User: Which surface of the target does this antibody Fv cover? The target is a nuclear transport factor 2 family protein from Mucilaginibacter.

Target sequence: MAKDFKLPVSIDHLQKFADDTVSIDEFLSVFFGDDQNNANMRQGLASYFYDNGGSPEVREFDIVDAKFDTNDLTGSFKCIFTVYYFFTCSDIKNDKRENITWKFKIDDTNLTIAFVGEEPWVWDGD

Starting design: VH: QVQLVQSGAEVKKPGSSVKVSCKASGGTLSTYNVHWVRQAPGQGLEWMGIIDVVNGKTYYNQRFKGRVTITADESTSTAYMELSSLRSEDTAVYYCARDELLLEAVPVMLVWGQGTLVTVSS VL: DIVMTQTPLSLSVTPGQPASISCRSSQSLVDSYGNNKLHWYLQKPGQSPQLLIYEASNRASGVPDRFSGSGSGTDFTLKISRVEAEDVGVYYCMQRLEPPFTFGQGTKLEIK

In silico complex, binder last:
């Protein structure tokens, strides 16, 4: 199930990004440095693994391959992370690094960013 | 506003291939999904497949049995659909459609190309 | 594959009268968030399809309020409260729950 969520963004942060004071990488790093924003993303990432059982959890993630188009205020990035599973008898971790591609659109009038993760199905060639 | 402009009509012989282009004007494809949908004369709509332009991943309708290839070029905001081993049954209008990234996070085919007629005849 | 069945396949309506189109799916179209992944499109003569209703009941931007959608699960209805000449075309329901995405056969609306 693709996860989606919408989060507020400060006008000061948008202005620094709009006037090239910060890069797309720094913009996203600061944005997801906020505890609530980070928690929303970790929950979104974990939701891709609910069918595996074991109460999947994501504790941290890295952002790579960030891109942004100033014409329509859309962008994309990839999250790299590990999924931790907890089963009734033991806490089991998965050492495999997972990745999920995210797309986003900035609404600079209402000061929000909408995020949508990739479709959860098995793609051709996977 | 964004428009999807498709390549012109084509007439093909059975056994050949066709490649239809779909270019975004006044917008982008680079952060979107693109679908291809066809419509045989007098018939309904048939979904062919999708590409996630960000990561290049594709999912094809099994009905085309590996005859379809969907690609995209981010730098030119153009998607392509190639259909090989053409049969007379492949005569149709071929549409591209871009998923809209809605602020309520509902991807839906909102922006459609004008369609490309491909005629396959002996 | 999820089969989408539309009824009627053809509809002839006097201008100003209501119209109703039914769409039934071979399995539930409700996702894990409770949303119906059912959309309605209109293809006017000589044109590309255009979105009318998304997620069963939400009108797309610019769609007149005489169009409404309802239903849940496997049974869905598109209603036009007062048909106008510009409403002529073929109406399709479409599921976007799981690939391959599928359309109904279409319902051709004509003016009597």
């Amino acid at each position: 199930m693709a996860k989606d969520f919408k989060l507020p963004v400060s006008i000061d942060h948008l202005q620094k990004f709009a006037d090239d004071t910060v890069s797309i990488d720094e913009f996203l790093s600061v944005f997801f440095g906020d505890d609530q924003n980070n928690a929303n993303m970790r929950q979104g990432l974990a939701s891709y693994f609910y069918d595996n059982g074991g109460s999947p959890e994501v504790r941290e993630f890295d952002i790579v391959d960030a891109k942004f188009d100033t014409n329509d205020l859309t962008g994309s990035f990839k999250c790299i992370f590990t999924v931790y599973y907890f089963f009734t008898c033991s806490d089991i971790k998965n050492d495999k690094r997972e990745n999920i591609t995210w797309k986003f659109k900035i609404d600079d009038t209402n000061l929000t960013i909408a995020f949508v993760g990739e479709e959860p199905w098995v793609w051709d060639g996977d | 506003q964004v428009q999807l402009v498709q390549s012109g009509a084509e007439v093909k012989k059975p056994g050949s291939s066709v490649k239809v282009s779909c270019k975004a004007s006044g917008g982008t494809l680079s952060t979107y999904n693109v679908h291809w949908v066809r419509q045989a004369p007098g018939q309904g709509l048939e979904w062919m497949g999708i590409i996630d332009v960000v990561n290049g991943k594709t999912y094809y309708n099994q009905r085309f049995k590996g005859r379809v290839t969907i690609t995209a070029d981010e730098s030119t905001s153009t998607a392509y659909m190639e259909l090989s081993s053409l049969r007379s049954e492949d005569t149709a209008v071929y549409y591209c459609a871009r998923d809209e990234l809605l602020l309520e996070a509902v991807p839906v085919m909102l922006v459609w190309g004008q369609g490309t007629l491909v005629t396959v005849s002996s | 594959d999820i089969v989408m069945t539309q009824t009627p396949l053809s509809l002839s309506v006097t201008p100003g009268q209501p119209a109703s189109i039914s769409c039934r799916s071979s399995q539930s179209l409700v996702d894990s968030y409770g949303n119906n992944k059912l959309h309605w499109y209109l293809q006017k003569p000589g044109q590309s399809p255009q979105l009318l209703i998304y997620e069963a009941s939400n009108r797309a931007s610019g769609v007149p309020d005489r169009f409404s959608g309802s239903g849940s699960g496997t049974d869905f209805t598109l209603k036009i409260s007062r048909v106008e000449a510009e409403d002529v075309g073929v109406y399709y329901c479409m599921q976007r729950l799981e690939p391959p995405f599928t359309f109904g056969q279409g319902t051709k609306l004509e003016i009597k």

Expert: It covers a face of beta strands, plus loops at both ends of the target chain. All structures and binding effects here are computed, not measured. H: and L: mark the binder's heavy and light chains, and unprefixed residues are the target's. Numbering runs sequentially along each chain.

User: The starting design is our reference. H:V54 in CDR-H2 rests against S76, T101 and K103. Does H:V54->I gain or lose affinity?

Expert: Neither; predicted affinity is conserved. Isoleucine touches K67 instead, while H:N55 picks up T101, so the exchanges may balance. The reference changes only when a candidate improves on it.

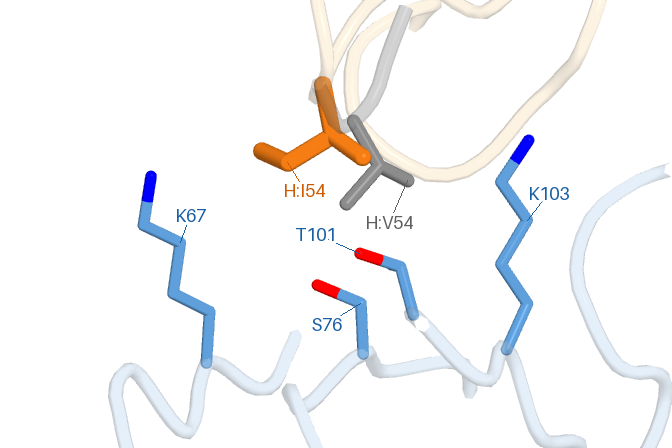
H:V54->I beside K67, S76, T101 and K103, with the old side chain gray, the new one orange and target residues blue. Only one of the repeated predictions is pictured each time, with dashes for its possible hydrogen bonds; a bond that most other predictions lack is treated as absent in the text.

User: H:Y59 in CDR-H2 lies along W121, V122 and W123. Would H:Y59->E impair recognition?

Expert: Yes, modelled recognition suffers. Glutamate keeps only W121, and the backbone hydrogen bond from H:Y60 to D124 disappears. This tryptophan-rich loop probably prefers a broad ring to a charge.

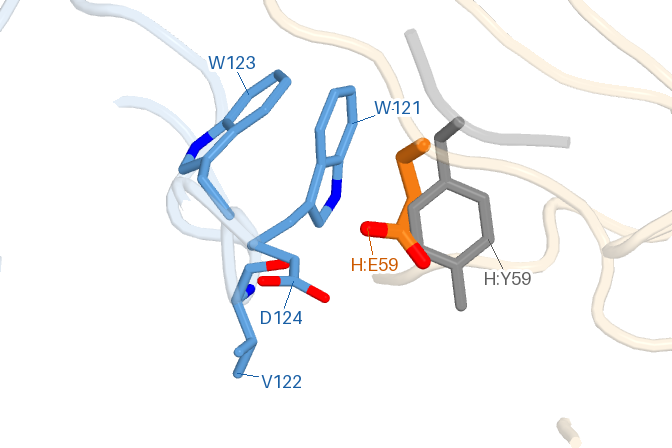
H:Y59->E with target residues W121 through D124.

User: L:P99 in CDR-L3 also contacts W121. Suppose I claim that L:P99->G binds better. Do you agree?

Expert: I disagree; it is predicted to be about equal. Glycine only grazes W121, and H:Y59 loses V122, suggesting that these particular contacts contribute little.

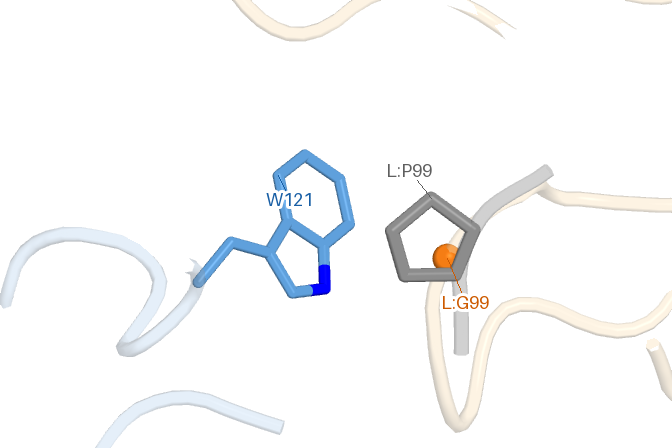
L:P99->G next to W121.

User: L:D31 in CDR-L1 touches M1. Is L:D31->T harmful or helpful?

Expert: Roughly neutral, by prediction. Threonine still touches M1, so the negative charge seems dispensable here.

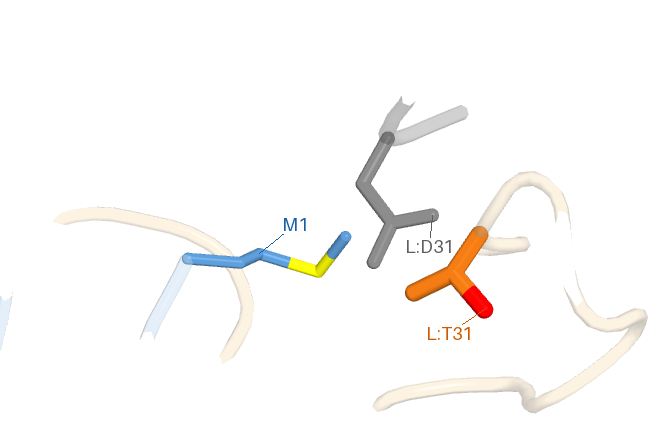
L:D31->T next to M1.

User: Back to the valine against S76, T101 and K103. Does H:V54->W gain or lose affinity?

Expert: It loses a great deal of predicted affinity. Tryptophan reaches D65, K67, S76, K78 and T101, hydrogen bonding to S76 and the D65 backbone, but leaves K103. Its bulk may distort a fit that suits valine.

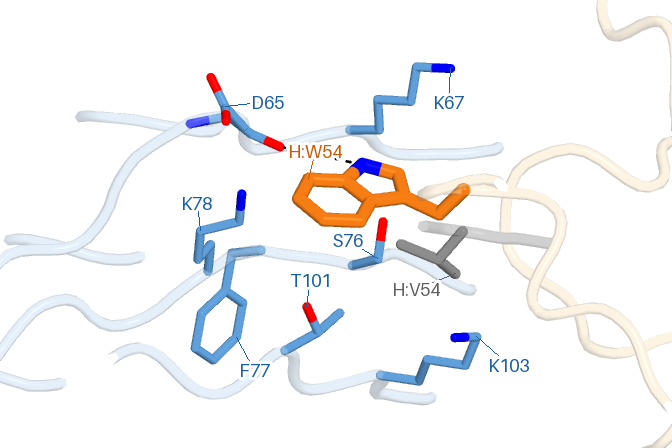
H:V54->W among D65, K67, S76, K78, T101 and K103.

User: H:T31 in CDR-H1 hydrogen bonds to T74 and sits against G75. H:T31->Y would impair recognition: true?

Expert: True, according to the prediction. Tyrosine spreads over K67, F68, D69, T74 and G75, exchanging the T74 hydrogen bond for one to the F68 backbone. The ring may be too large to sit comfortably here.

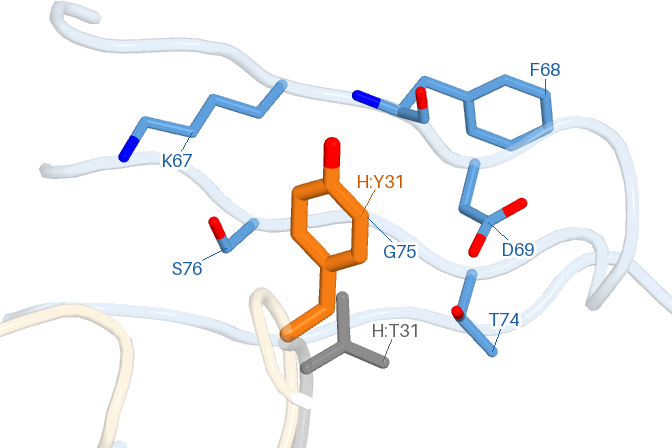
H:T31->Y with K67, F68, D69, T74 and G75.

User: H:D52 in CDR-H2 forms a salt bridge with K103 and contacts W123. Would you agree that H:D52->Y makes a better binder?

Expert: No, predicted binding is far worse. This candidate cannot be placed reliably on the target, so its contacts are uncertain. Replacing the charge partner of K103 with a bulky neutral ring is a plausible cause.

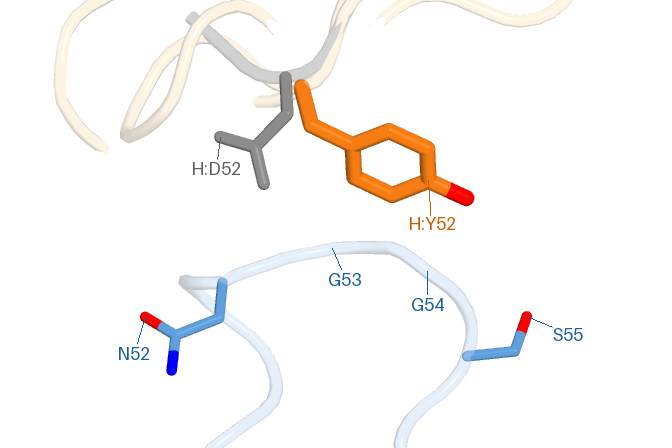
H:D52->Y near target residues N52 through S55, with the old binder laid onto the new pose.

User: H:A105 in CDR-H3 leans on D4. Does H:A105->G help or harm the complex?

Expert: It helps the modelled complex and becomes the reference. Glycine leaves D4 and just brushes A114 and V116. Elsewhere, H:Y32 hydrogen bonds to D69, H:T31 trades its T74 hydrogen bond for contact with K67 and S76, and L:R96 loses its salt bridge to E119. Glycine's backbone freedom may let the binder settle differently.

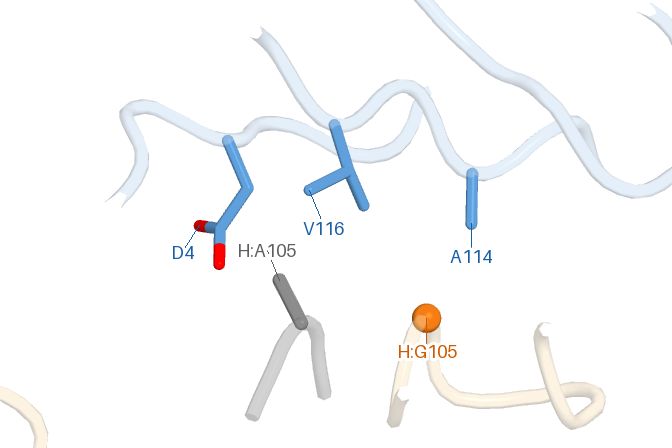
H:A105->G with D4, A114 and V116.

User: In that reference, H:L103 in CDR-H3 meets K105 and D107. Does affinity rise or fall with H:L103->F?

Expert: Predicted affinity rises, and the reference now carries both changes. Phenylalanine has no stable target contact, so its own contacts don't explain the gain. H:T31 returns to T74, giving up K67 and S76, H:V54 gains K103, and H:Y32 loses its bond to D69.

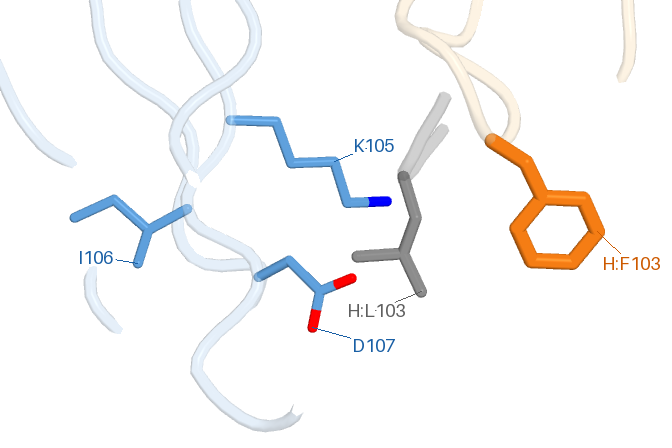
H:L103->F with K105, I106 and D107.

User: Also in CDR-H3, H:R98 grazes D72, and H:G105 skims A114 and V116. Would H:R98->H/H:G105->A impair recognition?

Expert: Yes, computed recognition is impaired. Histidine finds no lasting partner, and alanine returns to D4. Undoing the helpful glycine may contribute, but this candidate cannot separate the two effects.

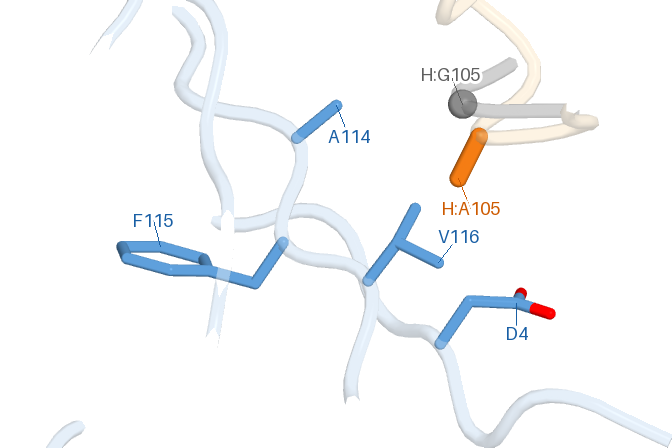
H:G105->A with D4, A114, F115 and V116.

User: L:Y33 in CDR-L1 rests on M1. My claim is that L:Y33->N beats the reference. Agree or disagree?

Expert: Disagree; it is expected to bind worse. Asparagine hydrogen bonds to D4, which apparently does not repay the loss of ring contact with methionine.

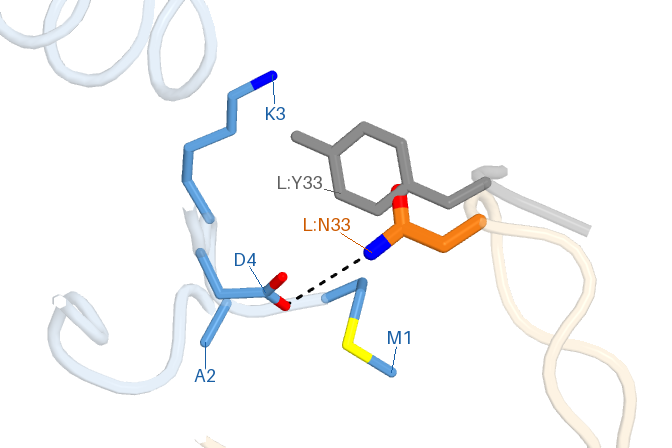
L:Y33->N with target residues M1 through D4.

User: H:T31 currently contacts T74 and G75, hydrogen bonding to the former, and L:Y33 still rests on M1. Is H:T31->I/L:Y33->N harmful or helpful?

Expert: Helpful in the prediction, so both changes enter the reference. Isoleucine fits against T74, G75 and K103, while asparagine now touches M1. H:F103 gains F104 and K105. On the other side, H:D99 approaches the like-charged E119, H:N33 loses its hydrogen bond to K103, and packing fades between H:T28 and D69 and between H:L101 and V116.

Because L:Y33->N alone does worse, isoleucine appears to drive the gain in this pairing. It keeps threonine's branched shape and adds nonpolar surface without tyrosine's bulk.

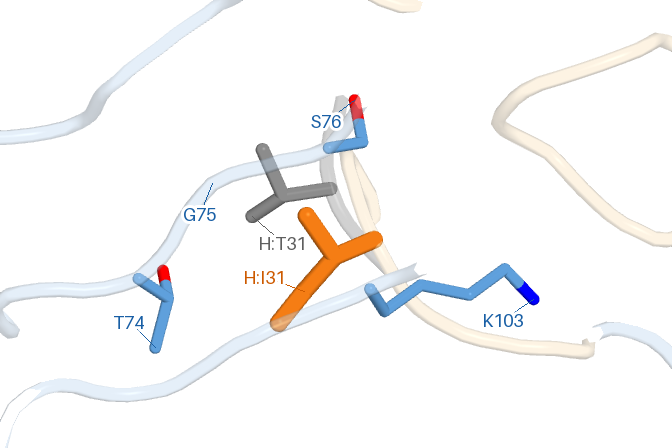
H:T31->I with T74, G75, S76 and K103.

User: H:T28 in CDR-H1 lightly touches D69 and D72, and H:L102 in CDR-H3 contacts V116. Does H:T28->H/H:L102->F gain or lose affinity?

Expert: Neither; computed affinity holds, and the reference stays. Histidine hydrogen bonds to both aspartates, and phenylalanine covers K103, F104, K105, A114 and V116. The contacts don't explain why no gain follows.

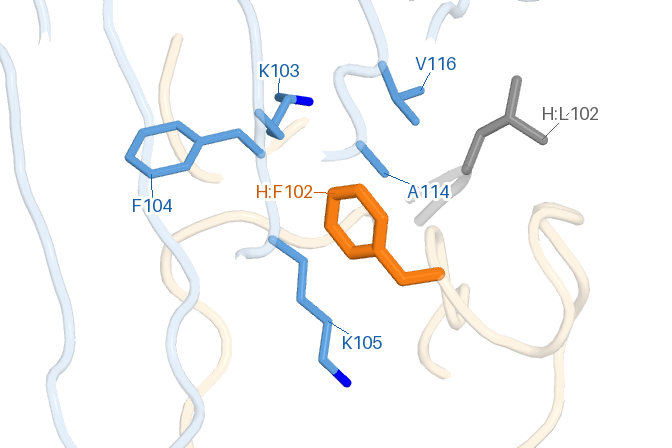
H:L102->F with K103, F104, K105, A114 and V116, the old binder laid onto the new pose.

User: H:V54 still sits against S76, T101 and K103. Is it true that H:V54->L would impair recognition?

Expert: True, and the predicted loss is large. Leucine retains only K103. H:I31 loses G75, H:F103 loses F104, and the salt bridge from framework residue H:E74 to K67 breaks. Since isoleucine is tolerated earlier while leucine and tryptophan fare badly, the site probably prefers a compact side chain branched at the beta carbon, next to the backbone.

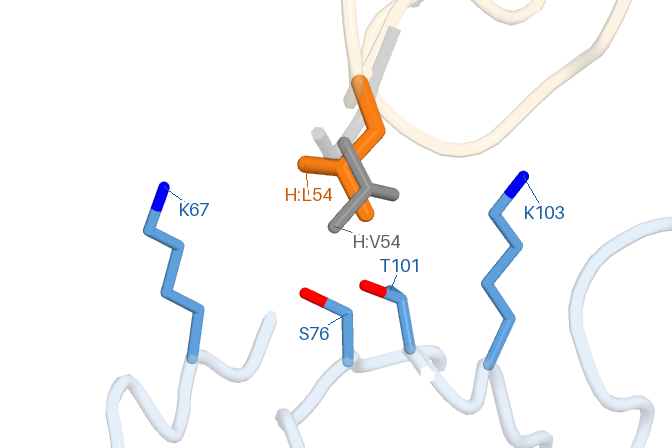
H:V54->L with K67, S76, T101 and K103.

User: Which design comes out best overall?

Expert: The one carrying H:T31->I/H:L103->F/H:A105->G/L:Y33->N. It is predicted to bind far better than the start, with a confidently modelled interface.

Final design: VH: QVQLVQSGAEVKKPGSSVKVSCKASGGTLSIYNVHWVRQAPGQGLEWMGIIDVVNGKTYYNQRFKGRVTITADESTSTAYMELSSLRSEDTAVYYCARDELLFEGVPVMLVWGQGTLVTVSS VL: DIVMTQTPLSLSVTPGQPASISCRSSQSLVDSNGNNKLHWYLQKPGQSPQLLIYEASNRASGVPDRFSGSGSGTDFTLKISRVEAEDVGVYYCMQRLEPPFTFGQGTKLEIK

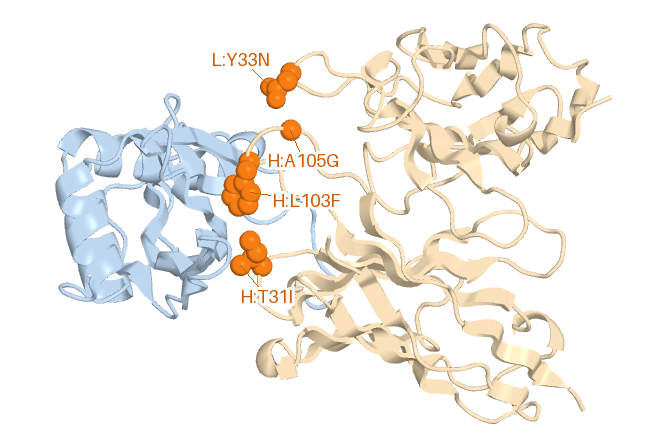
The final complex, with the target pale blue, the binder pale orange and side chains that differ from the start as orange spheres.

User: What does this target want from a binder?

Expert: On the strands around G75, S76 and K103, the predictions favor compact, beta-branched nonpolar residues, H:I31 and H:V54, with acidic H:D52 pairing with K103. They favor aromatic H:Y59 along W121 to W123. In CDR-H3 they favor flexible H:G105 and aromatic H:F103, which ends up against K103 to K105, A114 and V116. Modelled salt bridges to K6, K67, E118, E119 and D124 complete the interface, though no candidate tests them directly.

The predictions argue against leucine or tryptophan at H:54, tyrosine at H:31 or H:52, glutamate at H:59, and L:N33 without H:I31. Near the strands, fitting the available shape appears to matter more than adding contacts.